Student: The target is a DHHA1 domain-containing protein from Pseudomonadota.

Target sequence: MFGNQLAVESPTQAHAVLTAKPGGGYVVSVRAPLVAKSGADELCSQFDTGGGRKGAAGINHLPDAELGRFIATFFAVFSRS

Starting minibinder: SSNSSSPAEAALKAAERLSFLSEVLDALKGKVTRKQAKQVKRQVRKIFRKKFGVEDEAADRELDNFMKQLDELAKQNQ

The two are predicted to dock like this:
Amino acid sequence: MFGNQLAVESPTQAHAVLTAKPGGGYVVSVRAPLVAKSGADELCSQFDTGGGRKGAAGINHLPDAELGRFIATFFAVFSRS
Amino acid sequence: SSNSSSPAEAALKAAERLSFLSEVLDALKGKVTRKQAKQVKRQVRKIFRKKFGVEDEAADRELDNFMKQLDELAKQNQ
Repeated sequence: MFGNQLAVESPTQAHAVLTAKPGGGYVVSVRAPLVAKSGADELCSQFDTGGGRKGAAGINHLPDAELGRFIATFFAVFSRS
Repeated sequence: SSNSSSPAEAALKAAERLSFLSEVLDALKGKVTRKQAKQVKRQVRKIFRKKFGVEDEAADRELDNFMKQLDELAKQNQ
């Protein structure tokens, strides 16, 4: 079912997978880099339905309109080290 | 679909592409370094092509303009 997903990877090997929902928006899963195991909660908590742990976090519903902000924030959190 | 789009549908699809690119630029304003700009360009190109299915000269031009604007933001931040 790869056609319903977007994936993004940081230079530090953090990963996010965004799964399209039938009514619009995405469910998001984020994994921090294995080395740092940190940052996933910092990223996801900046979004209304977001939360989780330092090494793995998610967003229950990311509106289509917020996709760009999510991508930018992902890089801001996971490109610093 | 495999059928050609009407002019109105083409305009809506272009607006969606531009909205996405504008959101990324706006969110990175004041925060992008040259190293980050390089990485962002690569990943945004991948996501843009996956999400919008671009084999379209207008979309390619939009993406190229985004890349130039991101480079300008990074220069202001160095």

Tutor: All structures and binding effects here are computed predictions, not measurements.

Student: The binder's Lys50, in helix 2, rests against target Leu6. Should we expect Lys50→Tyr to improve binding?

Tutor: Yes, improvement is expected, and this variant becomes the parent sequence. Tyrosine keeps Leu6 and adds target Tyr26, probably because a flat ring covers these strand residues better. Binder Gln36 and Lys51 also gain hydrogen bonds to the target's backbone.

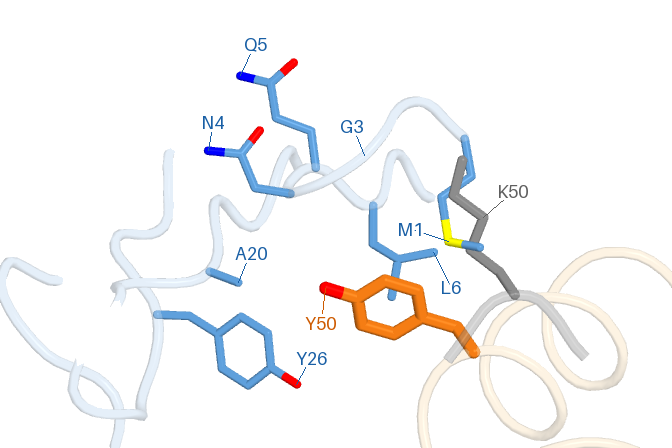
Lys50→Tyr near target Leu6 and Tyr26, with the old side chain gray, the new one orange and target residues blue. The close-ups each come from a single predicted structure, whose polar contacts are dashed; the text follows the consensus of the predictions, so the two can differ.

Student: Binder Ile47, in helix 2, contacts target Leu6, Val8 and Ile71. Is the effect of Ile47→Leu positive, negative or null?

Tutor: Strongly negative, by prediction. The binder can no longer be placed reliably. Leucine is equally hydrophobic but branches farther out, so shape seems to matter here.

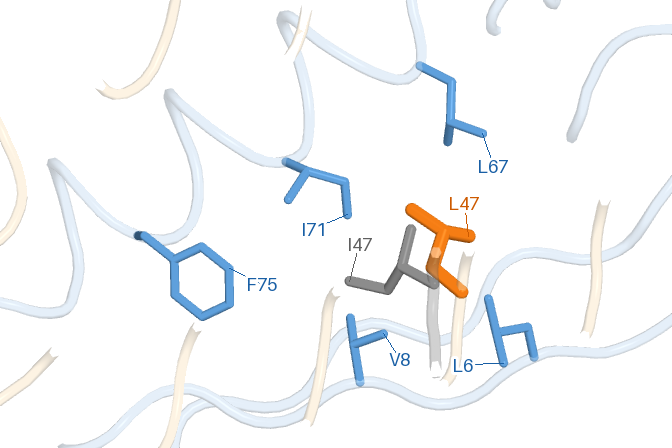
Ile47→Leu with target Leu6, Val8 and Ile71.

Student: Binder Tyr50 lies against target Leu6 and Tyr26. With Tyr50→Met, would the binder hold more firmly?

Tutor: No, far less firmly in the prediction, with no dependable bound arrangement. A flexible chain may be a poor substitute for the ring.

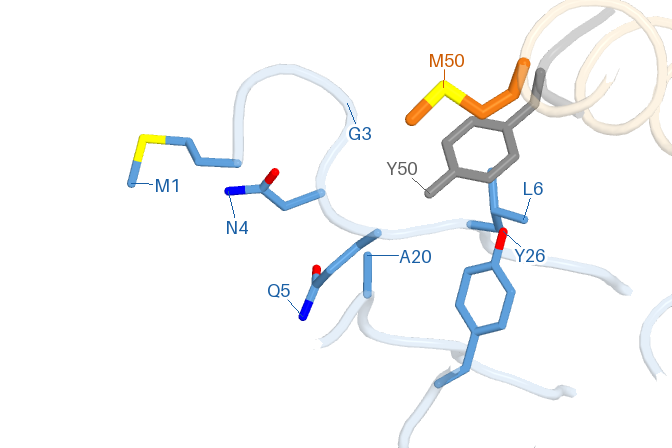
Tyr50→Met with target Leu6 and Tyr26.

Student: What is the expected effect of Tyr50→Ile, at that same spot?

Tutor: It is expected to diminish binding. Isoleucine retains target Leu6 but loses Tyr26, presumably for lack of reach, and binder Lys51 loses its hydrogen bond to the backbone of target Asp64.

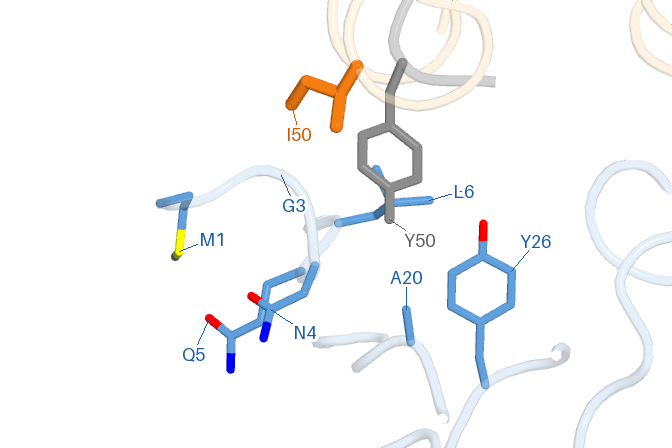
Tyr50→Ile with target Leu6 and Tyr26.

Student: Binder Val44, in helix 2, only grazes target Phe75. Does Val44→Arg hurt or help?

Tutor: It is predicted to hurt badly, leaving the binder's placement uncertain. A long, charged side chain may not fit beside this hydrophobic surface.

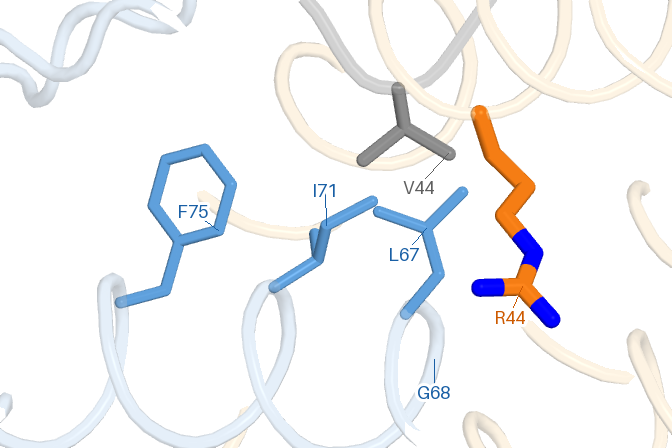
Val44→Arg with target Ile71 and Phe75.

Student: Binder Ala27, in helix 1, sits against target Ala72. Should Ala27→Arg improve things?

Tutor: No, expect no meaningful change, so the parent sequence stays. Arginine contacts target Arg69 and Ala72 and hydrogen-bonds to Thr73. Losses elsewhere, including binder Tyr50's contact with target Tyr26, may offset that.

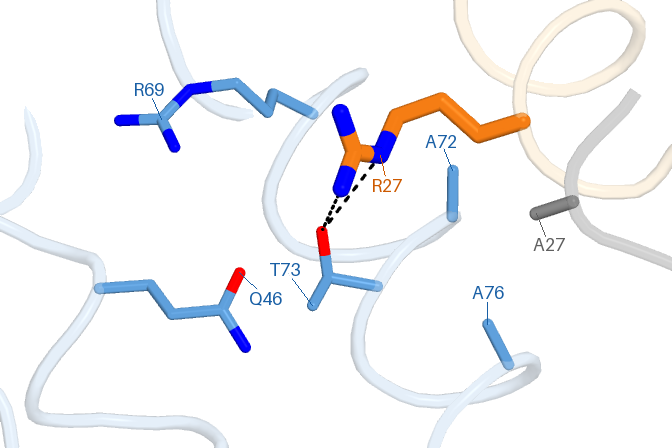
Ala27→Arg with target Arg69, Ala72 and Thr73.

Student: Binder Glu23, in helix 1, hydrogen-bonds to the backbone of target Arg69. Which way does Glu23→Asn move affinity?

Tutor: Downward, in the prediction. Asparagine loses that bond and merely brushes target Ala72. Its shorter reach, or the loss of negative charge near an arginine, could be responsible.

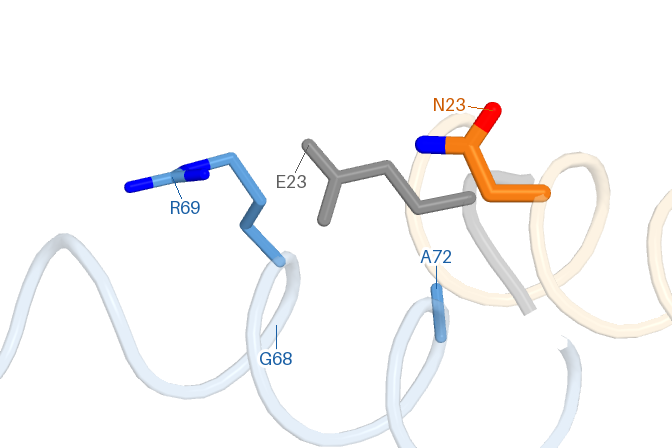
Glu23→Asn with target Arg69 and Ala72.

Student: Binder Val40, in helix 2, meets target Pro11 and Phe75. Would Val40→Phe give a firmer hold?

Tutor: No, the modelled hold is about as firm, and the edit is not kept. The ring meets the same two residues, so extra bulk seems tolerated but unrewarded.

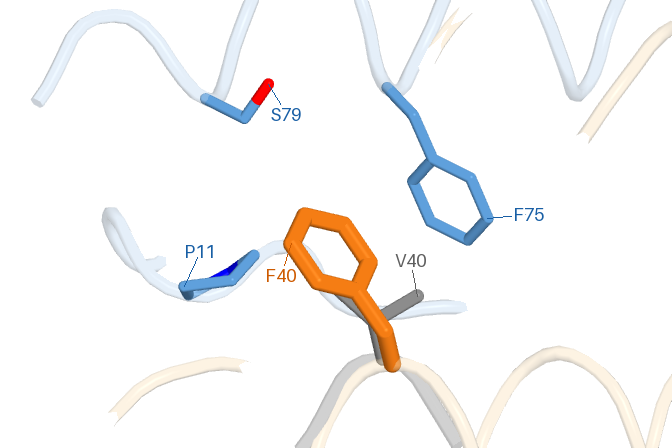
Val40→Phe with target Pro11 and Phe75.

Student: And what should Val40→Ser do to binding there?

Tutor: It is expected to weaken it. Serine hardly reaches target Pro11 and Phe75. Together with the phenylalanine result, this suggests the position needs a hydrophobic group of roughly valine's size or more.

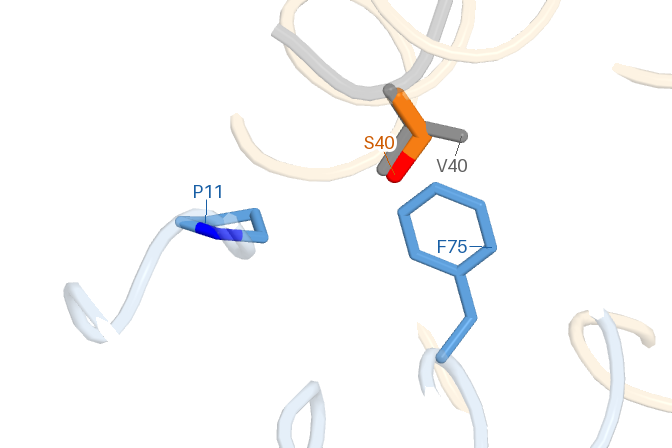
Val40→Ser with target Pro11 and Phe75.

Student: Back to binder Tyr50, against target Leu6 and Tyr26. Does Tyr50→Leu hurt or help?

Tutor: It hurts predicted binding. Like isoleucine, leucine keeps only Leu6, and binder Lys46 and Ile47 lose their own contacts with that residue. Being hydrophobic is apparently not enough here.

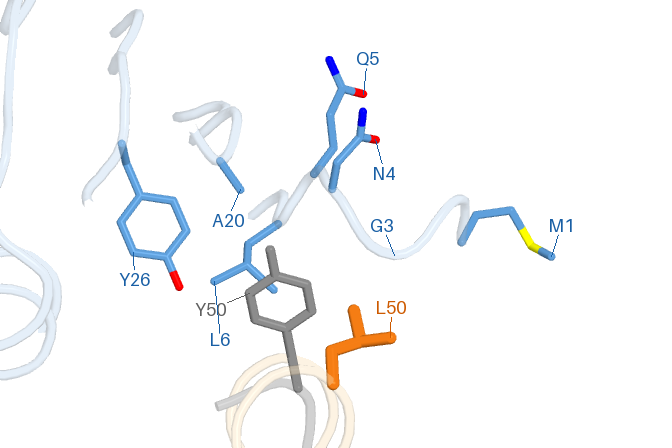
Tyr50→Leu with target Leu6 and Tyr26.

Student: Binder Leu28, in helix 1, leans on target Phe75. Should we expect a gain from Leu28→Asn?

Tutor: No, expect a steep decline. Asparagine makes only glancing contact with target Phe75 and Ser79. A polar amide is probably poor cover for that aromatic ring.

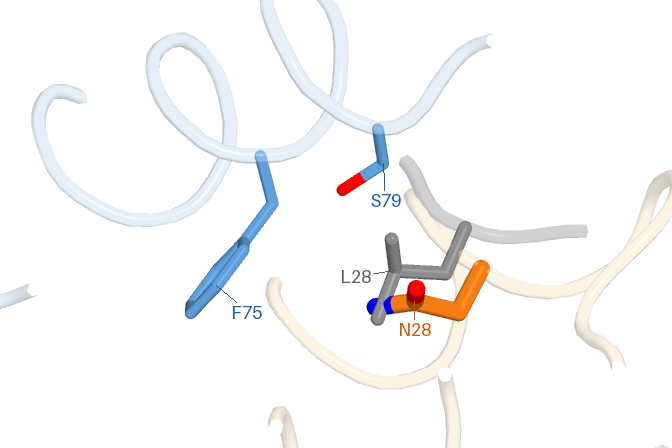
Leu28→Asn with target Phe75 and Ser79.

Student: Binder Ala27 still sits against target Ala72. Is Ala27→Gly positive, negative or null?

Tutor: Strongly positive, by prediction, and this becomes the parent sequence. Glycine just skims target Ala72 and Ala76. Binder Phe20 trades target Ile71 for Leu67 and binder Val24 gains target Gly68, though Glu23's hydrogen bond and Tyr50's contact with target Tyr26 go. Removing the methyl may let helix 1 settle differently. Since arginine was tolerated, simple crowding cannot be the whole explanation.

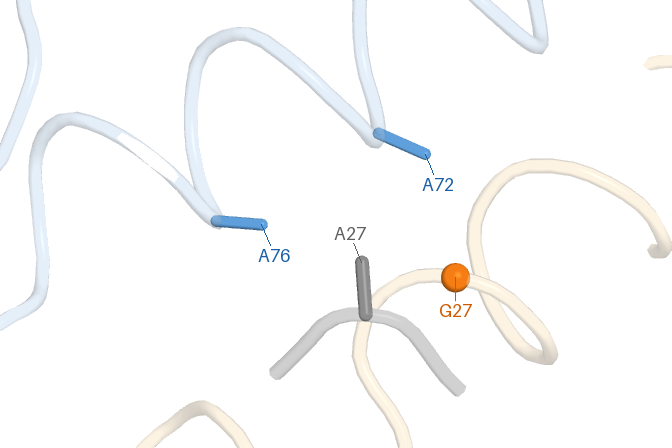
Ala27→Gly with target Ala72 and Ala76.

Student: Binder Val24, in helix 1, now touches target Gly68 and Ile71. Would Val24→Thr tighten the grip?

Tutor: No, the predicted grip loosens. Threonine hydrogen-bonds to the backbone of Gly68 but gives up the nonpolar contacts, which seem to be worth more.

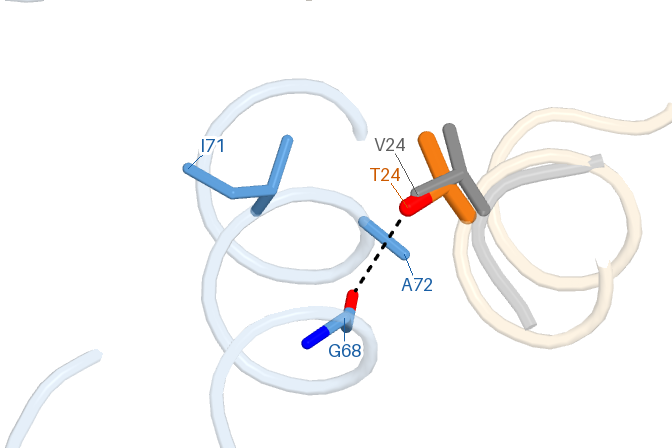
Val24→Thr with target Gly68 and Ile71.

Student: Binder Tyr50 now contacts target Met1, Gln5 and Leu6 and hydrogen-bonds to Asn4's backbone. What is expected of Tyr50→Trp?

Tutor: It is expected to enhance binding, and it becomes the parent sequence. Tryptophan spans target Gln5, Leu6, Leu18, Ala20 and Tyr26 and hydrogen-bonds to Gly3's backbone, while binder Lys51 gains a hydrogen bond to Tyr26. The larger ring system probably covers the strands more fully.

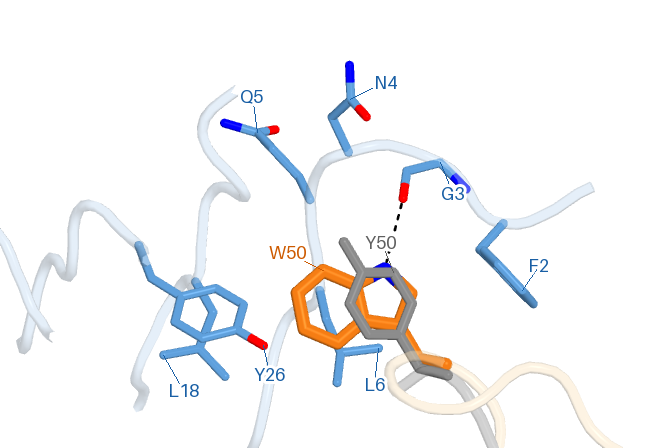
Tyr50→Trp with target Gly3, Gln5, Leu6, Leu18 and Tyr26.

Student: Binder Gly27 lies lightly against target Ala72 and Ala76. Does Gly27→Ala hurt or help now?

Tutor: It hurts greatly in the prediction. Alanine presses on Ala72 again, and binder Leu28 loses its contact there. The methyl may shift helix 1, and glycine's advantage holds with Trp50 present.

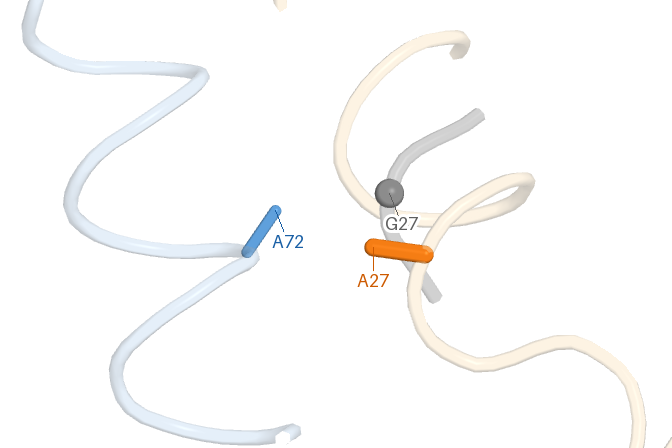
Gly27→Ala with target Ala72.

Student: Binder Ser5, in a loop, has no lasting contact with the target. Should Ser5→Thr improve binding?

Tutor: No, expect no real change, and the edit is not kept. Threonine makes no stable contact either, which likely explains it.

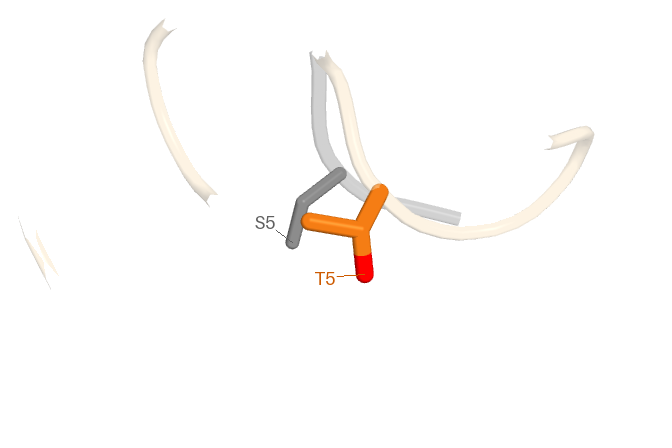
Ser5→Thr, with no target residue close enough to draw.

Student: Which design comes out best overall?

Tutor: The one with Ala27→Gly + Lys50→Trp. It is predicted to bind far better than the start, with a confidently modelled interface.

Final sequence: SSNSSSPAEAALKAAERLSFLSEVLDGLKGKVTRKQAKQVKRQVRKIFRWKFGVEDEAADRELDNFMKQLDELAKQNQ

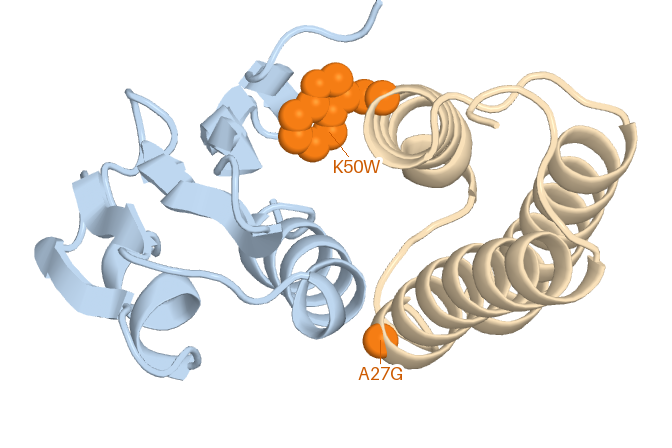
The final complex, with the target pale blue, the binder pale orange and side chains that differ from the start as orange spheres.

Student: So what does this target want from a binder?

Tutor: On binder helix 2, the predictions favor a large aromatic at 50, preferably tryptophan, over target Leu6, Leu18 and Tyr26. They favor isoleucine at 47 against target Leu6, Val8 and Ile71, and a hydrophobic residue at 40 against target Pro11 and Phe75. Binder Gln36, Gln43 and Lys46 add hydrogen bonds to the target's backbone, though those positions were not varied.

On helix 1, they favor glycine at 27, facing target Ala72, with nonpolar Val24 and Leu28 along the same target helix, and glutamate over asparagine at 23. They argue against aliphatic side chains at 50, leucine at 47, arginine at 44, a return to alanine at 27, and small polar residues at 24, 28 or 40.